Client: How does a binder grip a largely helical surface where acidic side chains sit among amides and aromatic rings? My target is a putative pterin-4-alpha-carbinolamine dehydratase from a Nitrososphaerota archaeon.

The target sequence: MSVVKLLTKAKIESELKELDGWKLDRDFITKTFEFKTFMAGIRFVNDVAQIAEEEEHHPDIHIRYTTIRLSIQTHSEGGVTEWDIGLARRIENFLHQNPVTMR

The starting nanobody: QVQLQESGGGLVQAGGSLRLSCAASGSSIRIRTVTWYRQAPGKQREWVATMRFQDKKSYASSVEGRFTLSRDNAKNTVYLQMNSLKPEDTAVYYCNLYRARKEYWGQGTQVTVSS

Predicted structure:
Amino acid sequence: MSVVKLLTKAKIESELKELDGWKLDRDFITKTFEFKTFMAGIRFVNDVAQIAEEEEHHPDIHIRYTTIRLSIQTHSEGGVTEWDIGLARRIENFLHQNPVTMR
Amino acid sequence: QVQLQESGGGLVQAGGSLRLSCAASGSSIRIRTVTWYRQAPGKQREWVATMRFQDKKSYASSVEGRFTLSRDNAKNTVYLQMNSLKPEDTAVYYCNLYRARKEYWGQGTQVTVSS
Repeated sequence: MSVVKLLTKAKIESELKELDGWKLDRDFITKTFEFKTFMAGIRFVNDVAQIAEEEEHHPDIHIRYTTIRLSIQTHSEGGVTEWDIGLARRIENFLHQNPVTMR
Repeated sequence: QVQLQESGGGLVQAGGSLRLSCAASGSSIRIRTVTWYRQAPGKQREWVATMRFQDKKSYASSVEGRFTLSRDNAKNTVYLQMNSLKPEDTAVYYCNLYRARKEYWGQGTQVTVSS
């Protein structure tokens, strides 16, 4: 049984300073990614899915052609927790390690 | 509980080779992301290489072509084969693993490359 709590807006904004392009949108953190091809976006989605499985924490994934939007919250808490920040950080680390993913 | 132990470091002359091991217990590495980092004295820890699901591999540009990742699932171990070593590769090498929103680190193994 894991216990996690909602972060304050101030804490979330502080954490997002380290996460380029992630923003607080109501009770989610979100980022939109643009790809050159549909299949590049699909490959990214699969990589995100694998990261989410390892974290045992999953984002909402919106696919609109070559535009992918990720939105993360802890649904059981109805808002943003350390789990959401952690998942976003994992995704950004992946992108740093695989810079051609976006192109 | 997950534990990681690095081994295989040592002193080697430039141009030489070493194979580092990252042995895990408490979690299978079969489907896990295992990452190597290194830290030289007075420098920030830097990413070296990542082994992901389905043996997908990524390398930092400074080591690509010289370092090779592999995995032995029976021994629950990831290897970093380091060839054509340079003095600039001198550092403590750490492996790292994520499981269930936690990050696990080994204690590190020293690699020293003499000129």

Consultant: It has to cover the rings while finding partners for polar groups that lose their water. All structures and binding effects here come from prediction, not measurement. Numbering is sequential along each chain, with no antibody scheme.

Client: Compare the R99Y variant with the starting nanobody: which binds more tightly?

Consultant: The starting design is predicted to, so it remains the running best. In CDR3, binder Arg99 grazes target Glu54, while tyrosine finds no lasting partner. Losing a positive charge near that acid may be the cost.

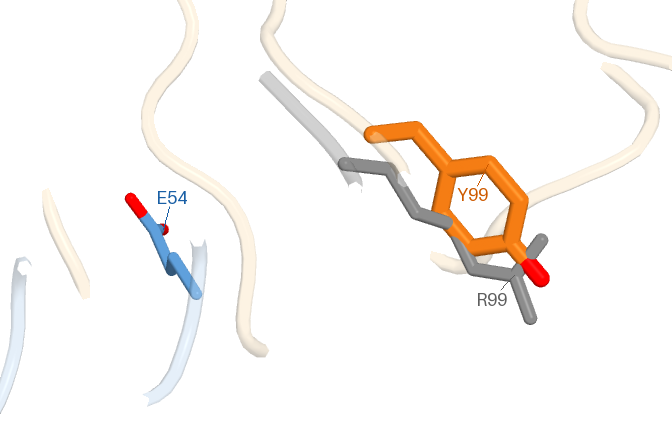
R99Y near target Glu54, with the old side chain gray, the new one orange and target residues blue. The close-ups each come from a single predicted structure, whose polar contacts are dashed; some don't hold up in repeat predictions, and the text doesn't count them.

Client: What's the binding verdict on R101L?

Consultant: Unfavorable: much weaker predicted binding. Binder Arg101, in CDR3, hydrogen-bonds to the backbone of target Glu55 and Glu56 and rests against Trp83. Leucine has neither its reach nor its polar tip, and the variant cannot be placed reliably.

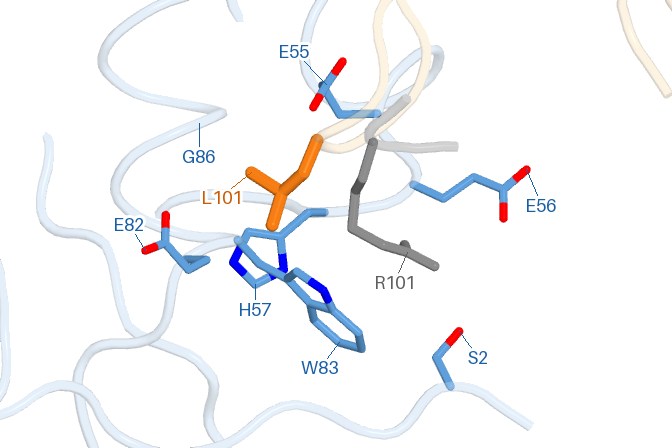
R101L overlaid on the earlier pose, near target Glu55, Glu56 and Trp83.

Client: Would you expect F53H to loosen the binder's hold?

Consultant: No, the predicted hold tightens, making this the running best. Either ring at this CDR2 position lies against target Gln50, and binder Ala100 now also meets target Glu56. A polar ring may suit the neighboring amide better.

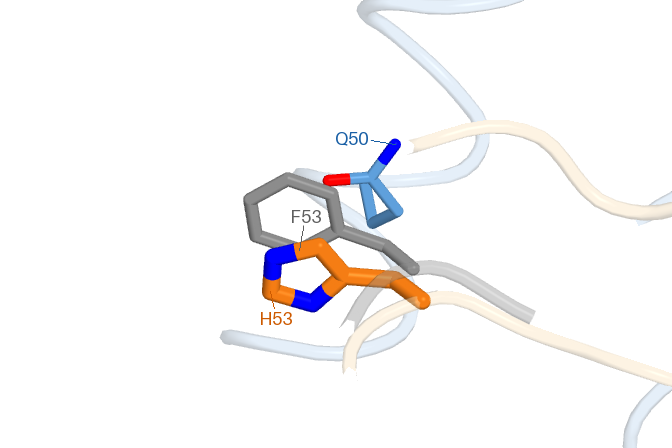
F53H beside target Gln50.

Client: Would T33Y with R101F tighten or loosen the grip?

Consultant: Loosen it greatly, by prediction. Binder Thr33, in CDR1, hydrogen-bonds to target Glu54 through both backbone and side chain, while binder Arg101 bonds to the target backbone. Aromatic replacements may disrupt both sites, but no dependable pose emerges.

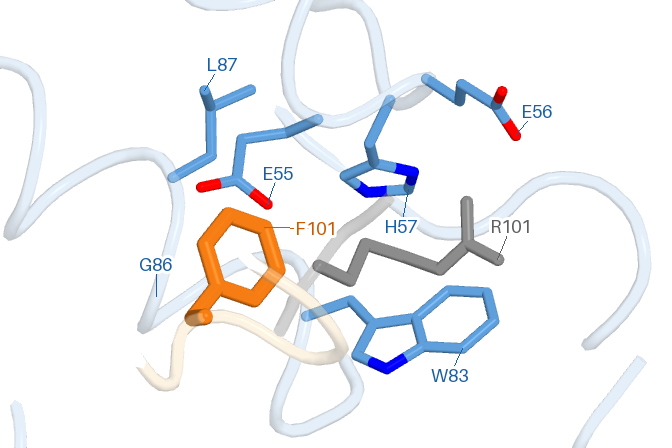
R101F among target Glu55, Glu56, His57 and Trp83.

Client: Does the variant with T33R and R52N improve binding?

Consultant: No, it is a large predicted regression, with no trustworthy pose. It alters binder Thr33 along with CDR2's Arg52, which lies against target Phe94 and hydrogen-bonds to target Asn98. Either mutation could be responsible.

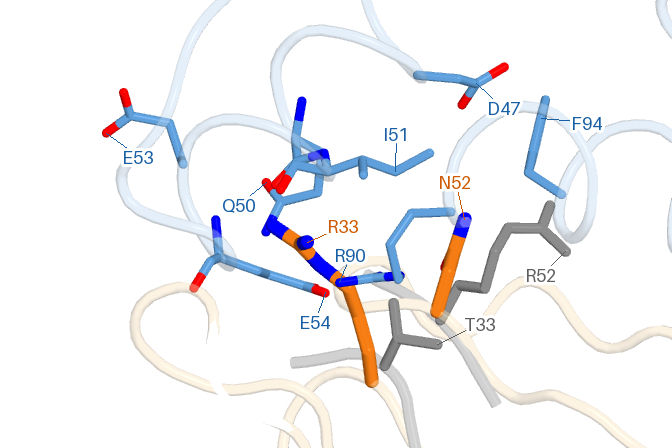
T33R and R52N overlaid on the earlier pose, near target Glu54 and Phe94.

Client: Could R32L with T35E cost the binder some grip?

Consultant: Yes, the computed grip loosens sharply. In CDR1, Arg32 only brushes target Glu54, and Thr35 has no regular partner. The variant's placement is uncertain and the contacts explain little, though both mutations make the binder more negative near an acidic surface.

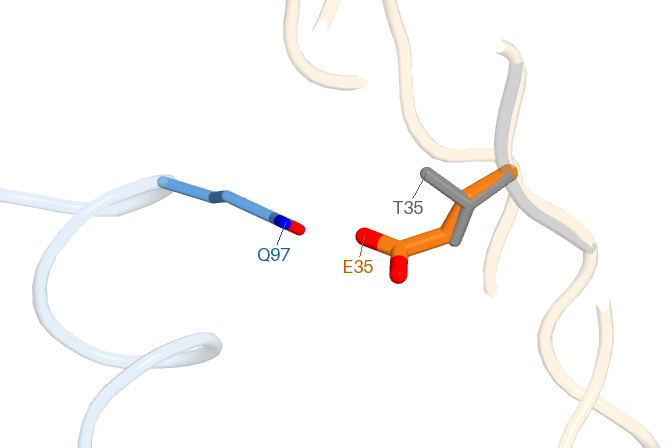
T35E overlaid on the earlier pose, near target Gln97.

Client: Which binds more tightly, the variant with K56H and S58G or the running best?

Consultant: The running best, by a wide predicted margin. In CDR2, Lys56 forms a salt bridge with target Asp47, and Ser58 hydrogen-bonds to target Gln97 and Asn98. Removing both the amine and the hydroxyl may explain why no clear pose remains.

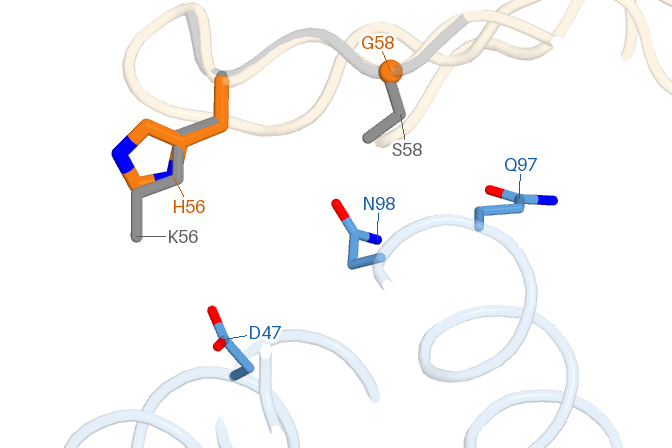
K56H and S58G overlaid on the earlier pose, near target Asp47, Gln97 and Asn98.

Client: What's the verdict on Y98V with R99V?

Consultant: Unfavorable: far weaker modelled binding. Binder Tyr98 leans on target Arg90, whereas valine only skims target Arg90 and Glu55. Binder Val99 has no steady partner, and backbone hydrogen bonds to target Glu54 and Gln97 disappear elsewhere. The short, branched side chains may reshape CDR3.

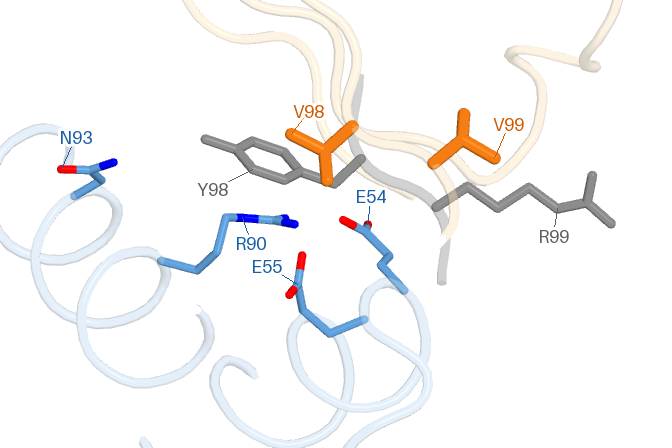
Y98V and R99V near target Glu54, Glu55 and Arg90.

Client: Would you expect Q54R to loosen the hold?

Consultant: Yes, it is predicted to loosen. Neither glutamine nor arginine at this CDR2 position keeps contact with the target, so the contacts don't explain it. Positive charge alone seems no guarantee of improvement.

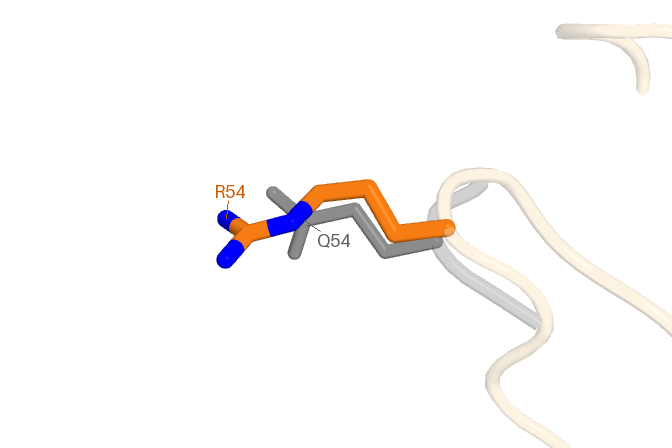
Q54R, with no target residue close enough to draw.

Client: Would R52M with R99K tighten or loosen the grip?

Consultant: Tighten it, by prediction, and both mutations join the running best. Binder Met52 keeps target Phe94 and trades the hydrogen bond to Asn98 for packing against Gln50. Binder Lys99, like arginine, just grazes target Glu54.

Elsewhere, binder Lys56 gains packing against target Asp47 and Phe94, and binder Arg101 against target Glu55, while binder Ser58 loses its hydrogen bonds. Closer packing may outweigh those losses, but neither mutation can be credited alone.

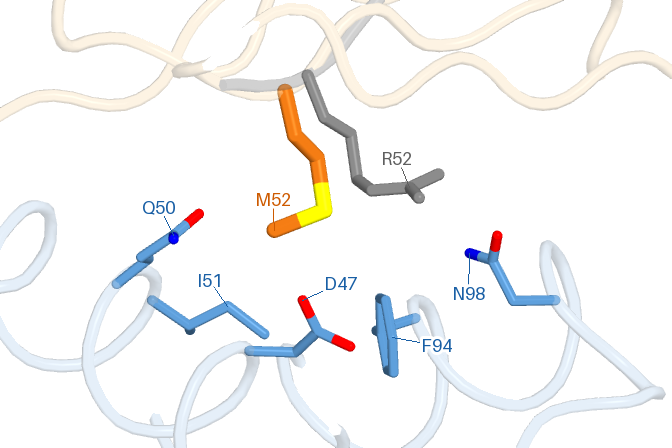
R52M among target Gln50, Ile51, Phe94 and Asn98.

Client: Is H53F with K56I an improvement?

Consultant: No, a large computed regression, without a credible pose. Binder His53 now hydrogen-bonds to target Gln50, which phenylalanine's ring cannot do. Nor can isoleucine replace the salt bridge from binder Lys56 to target Asp47.

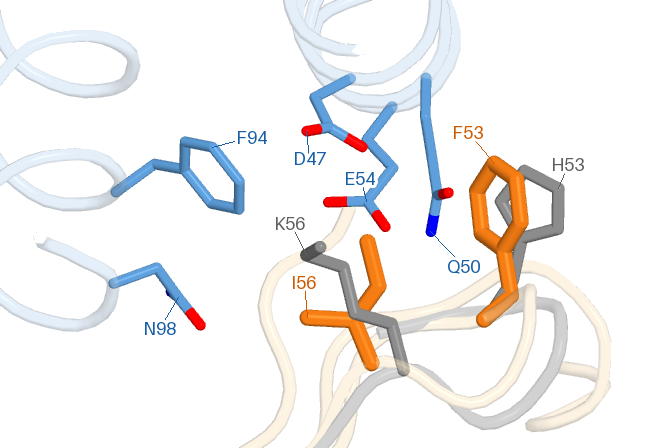
H53F and K56I near target Asp47, Gln50 and Phe94.

Client: Could I31V with Y98E cost some grip?

Consultant: Yes, the predicted grip loosens greatly, and the pose is unresolved. Binder Ile31 has only glancing contact with target Glu54, while binder Tyr98 lies against target Arg90. Glutamate might seem a partner for arginine, but it removes the ring and adds charge near target Glu55.

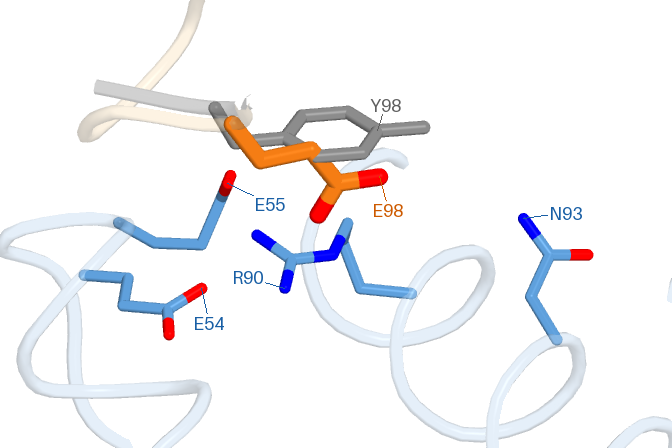
Y98E overlaid on the earlier pose, near target Glu54, Glu55 and Arg90.

Client: Compare the variant carrying M52Q and H53F with the running best: which holds more tightly?

Consultant: The running best is expected to. Binder Gln52 keeps target Phe94 but loses Gln50, which binder Phe53 touches without histidine's hydrogen bond. Binder Lys56 also loses its packing against target Asp47, suggesting a looser CDR2 fit.

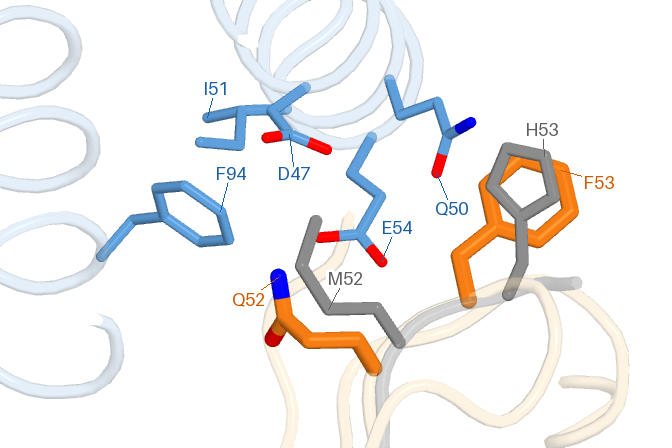
M52Q and H53F near target Asp47, Gln50 and Phe94.

Client: What's the binding verdict on T33F?

Consultant: Unfavorable: much weaker predicted binding, with no reliable placement. The binder loses the hydroxyl that bonds to target Glu54, and the ring may crowd the helix. This single mutation shows that changing Thr33 can be costly by itself.

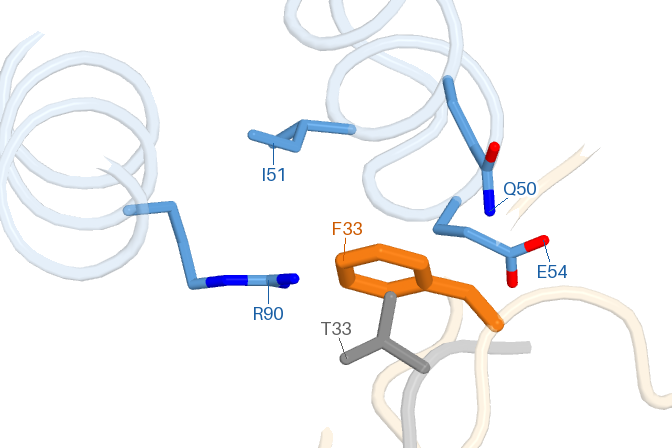
T33F near target Gln50, Ile51 and Glu54.

Client: Would you expect T33R with S58L to loosen the hold?

Consultant: Yes, severely, in the prediction, and no convincing pose appears. Binder Ser58 now only brushes target Gln97 and Asn98, so suspicion falls on losing binder Thr33. Arginine complements target Glu54 in charge but may be too long here.

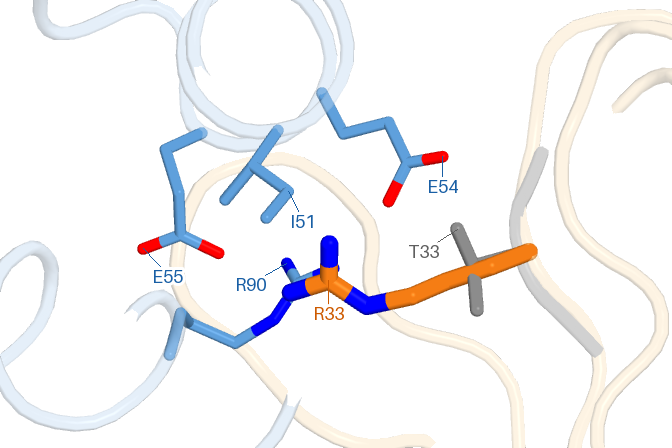
T33R overlaid on the earlier pose, near target Ile51, Glu54 and Arg90.

Client: Would T50F with Y98E tighten or loosen the grip?

Consultant: Loosen it a great deal, as modelled. The binder's framework Thr50 loses the hydroxyl that bonds to target Gln97, and the ring against target Arg90 goes too. The pose is uncertain, and the two effects cannot be separated.

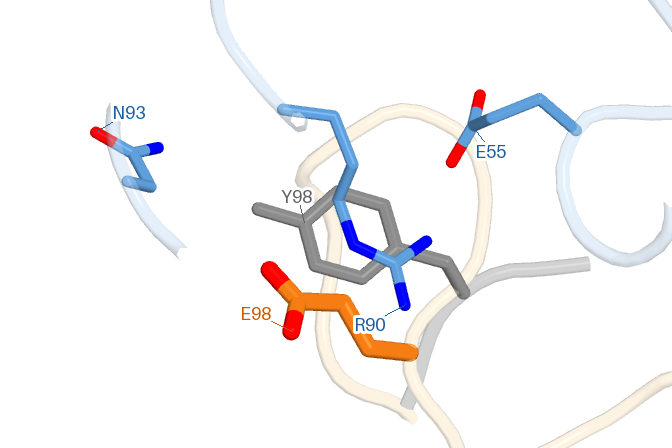
Y98E near target Glu55, Arg90 and Asn93.

Client: Does R101W represent an improvement?

Consultant: No, a large predicted regression. Tryptophan spreads over target Glu55, His57, Trp83, Gly86 and Leu87, but arginine's hydrogen bonds to the target backbone vanish, as does the one from binder Ala100 to target Glu54. Broader packing apparently cannot replace them.

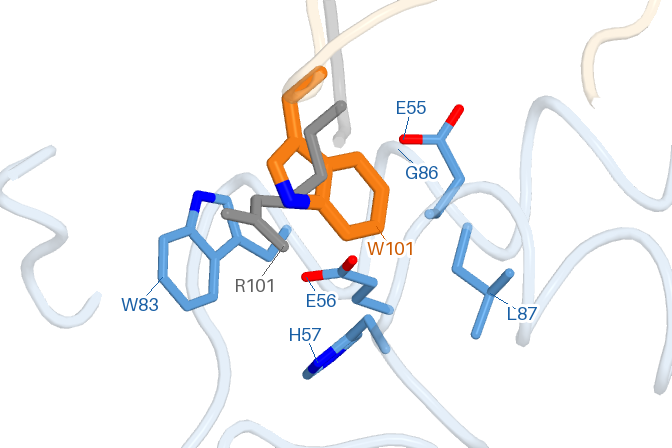
R101W among target Glu55, His57, Trp83, Gly86 and Leu87.

Client: Could S28D with I31F cost the binder some grip?

Consultant: No, the computed grip tightens, and both CDR1 mutations enter the running best. Binder position 28 has no stable contact before or after. Binder Phe31 lightly touches target Gln50 as well as Glu54, which isoleucine already brushes. Such faint contacts don't explain the gain.

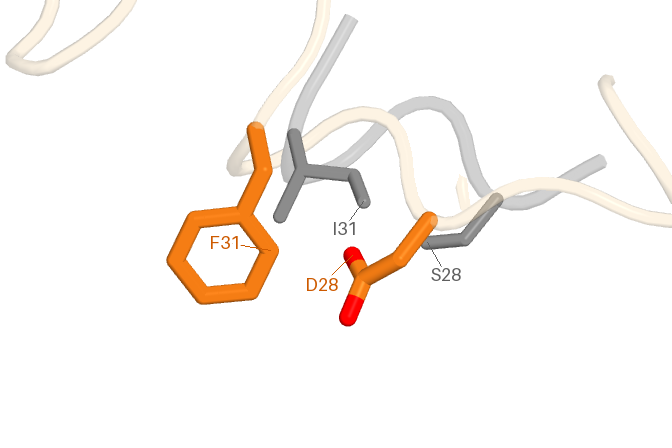
S28D and I31F, with no target residue close enough to draw.

Client: Which binds more tightly, the variant with T35W and A100L or the running best?

Consultant: The running best, by far, in the prediction. Where binder Thr35 only grazes target Gln97, tryptophan hydrogen-bonds to it and meets target Arg90. However, binder Leu100 loses alanine's backbone bond to target Glu54 and most contact with Glu56, and binder Arg101 loses packing against target Glu55. Disturbing CDR3 may outweigh the gains, which include hydrogen bonds from binder Arg32 and His53.

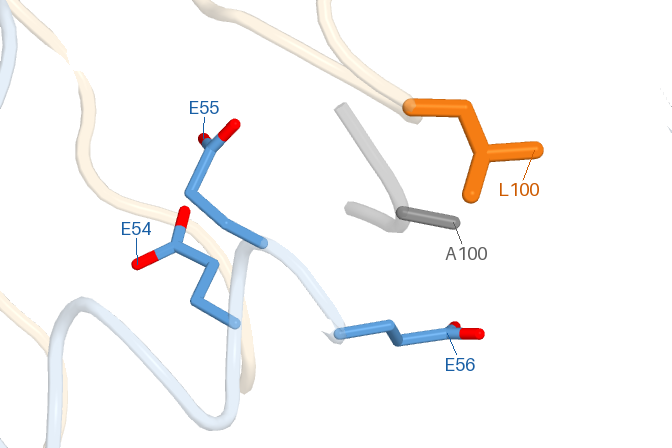
A100L beside target Glu54, Glu55 and Glu56.

Client: Which design is best overall?

Consultant: The one carrying S28D, I31F, R52M, F53H and R99K. It is predicted to bind far better than the start, with moderate confidence in its interface.

Its sequence: QVQLQESGGGLVQAGGSLRLSCAASGSDIRFRTVTWYRQAPGKQREWVATMMHQDKKSYASSVEGRFTLSRDNAKNTVYLQMNSLKPEDTAVYYCNLYKARKEYWGQGTQVTVSS

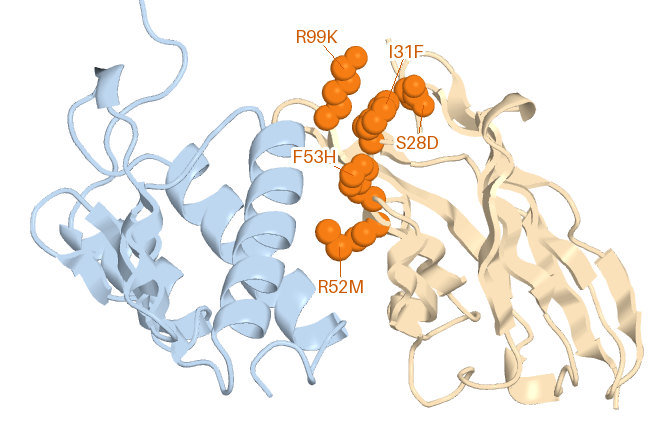
The final complex, with the target pale blue, the binder pale orange and side chains that differ from the start as orange spheres.

Client: What does this target want from a binder?

Consultant: The predictions favor well-fitted hydrogen bonds to target Glu54, Glu55 and Glu56. On the binder, that means a small hydroxyl-bearing Thr33, probably a compact Ala100, and Arg101, which reaches the target backbone while resting on target Trp83.

Along the helices, they favor the binder's flexible, nonpolar Met52 against target Gln50, Ile51 and Phe94, its polar His53 beside target Gln50, and its positive Lys56 at target Asp47. Its aromatic Tyr98 covers target Arg90, and its framework Trp47 and Thr50 meet target Gln97. Several of these preferences rest on paired mutations, and binder Trp47 is untested.

The predictions argue against bulk at binder position 33 and hydrophobic replacements for Arg101. Less directly, they disfavor enlarging binder Ala100 or giving up the Lys56 charge or the Tyr98 ring.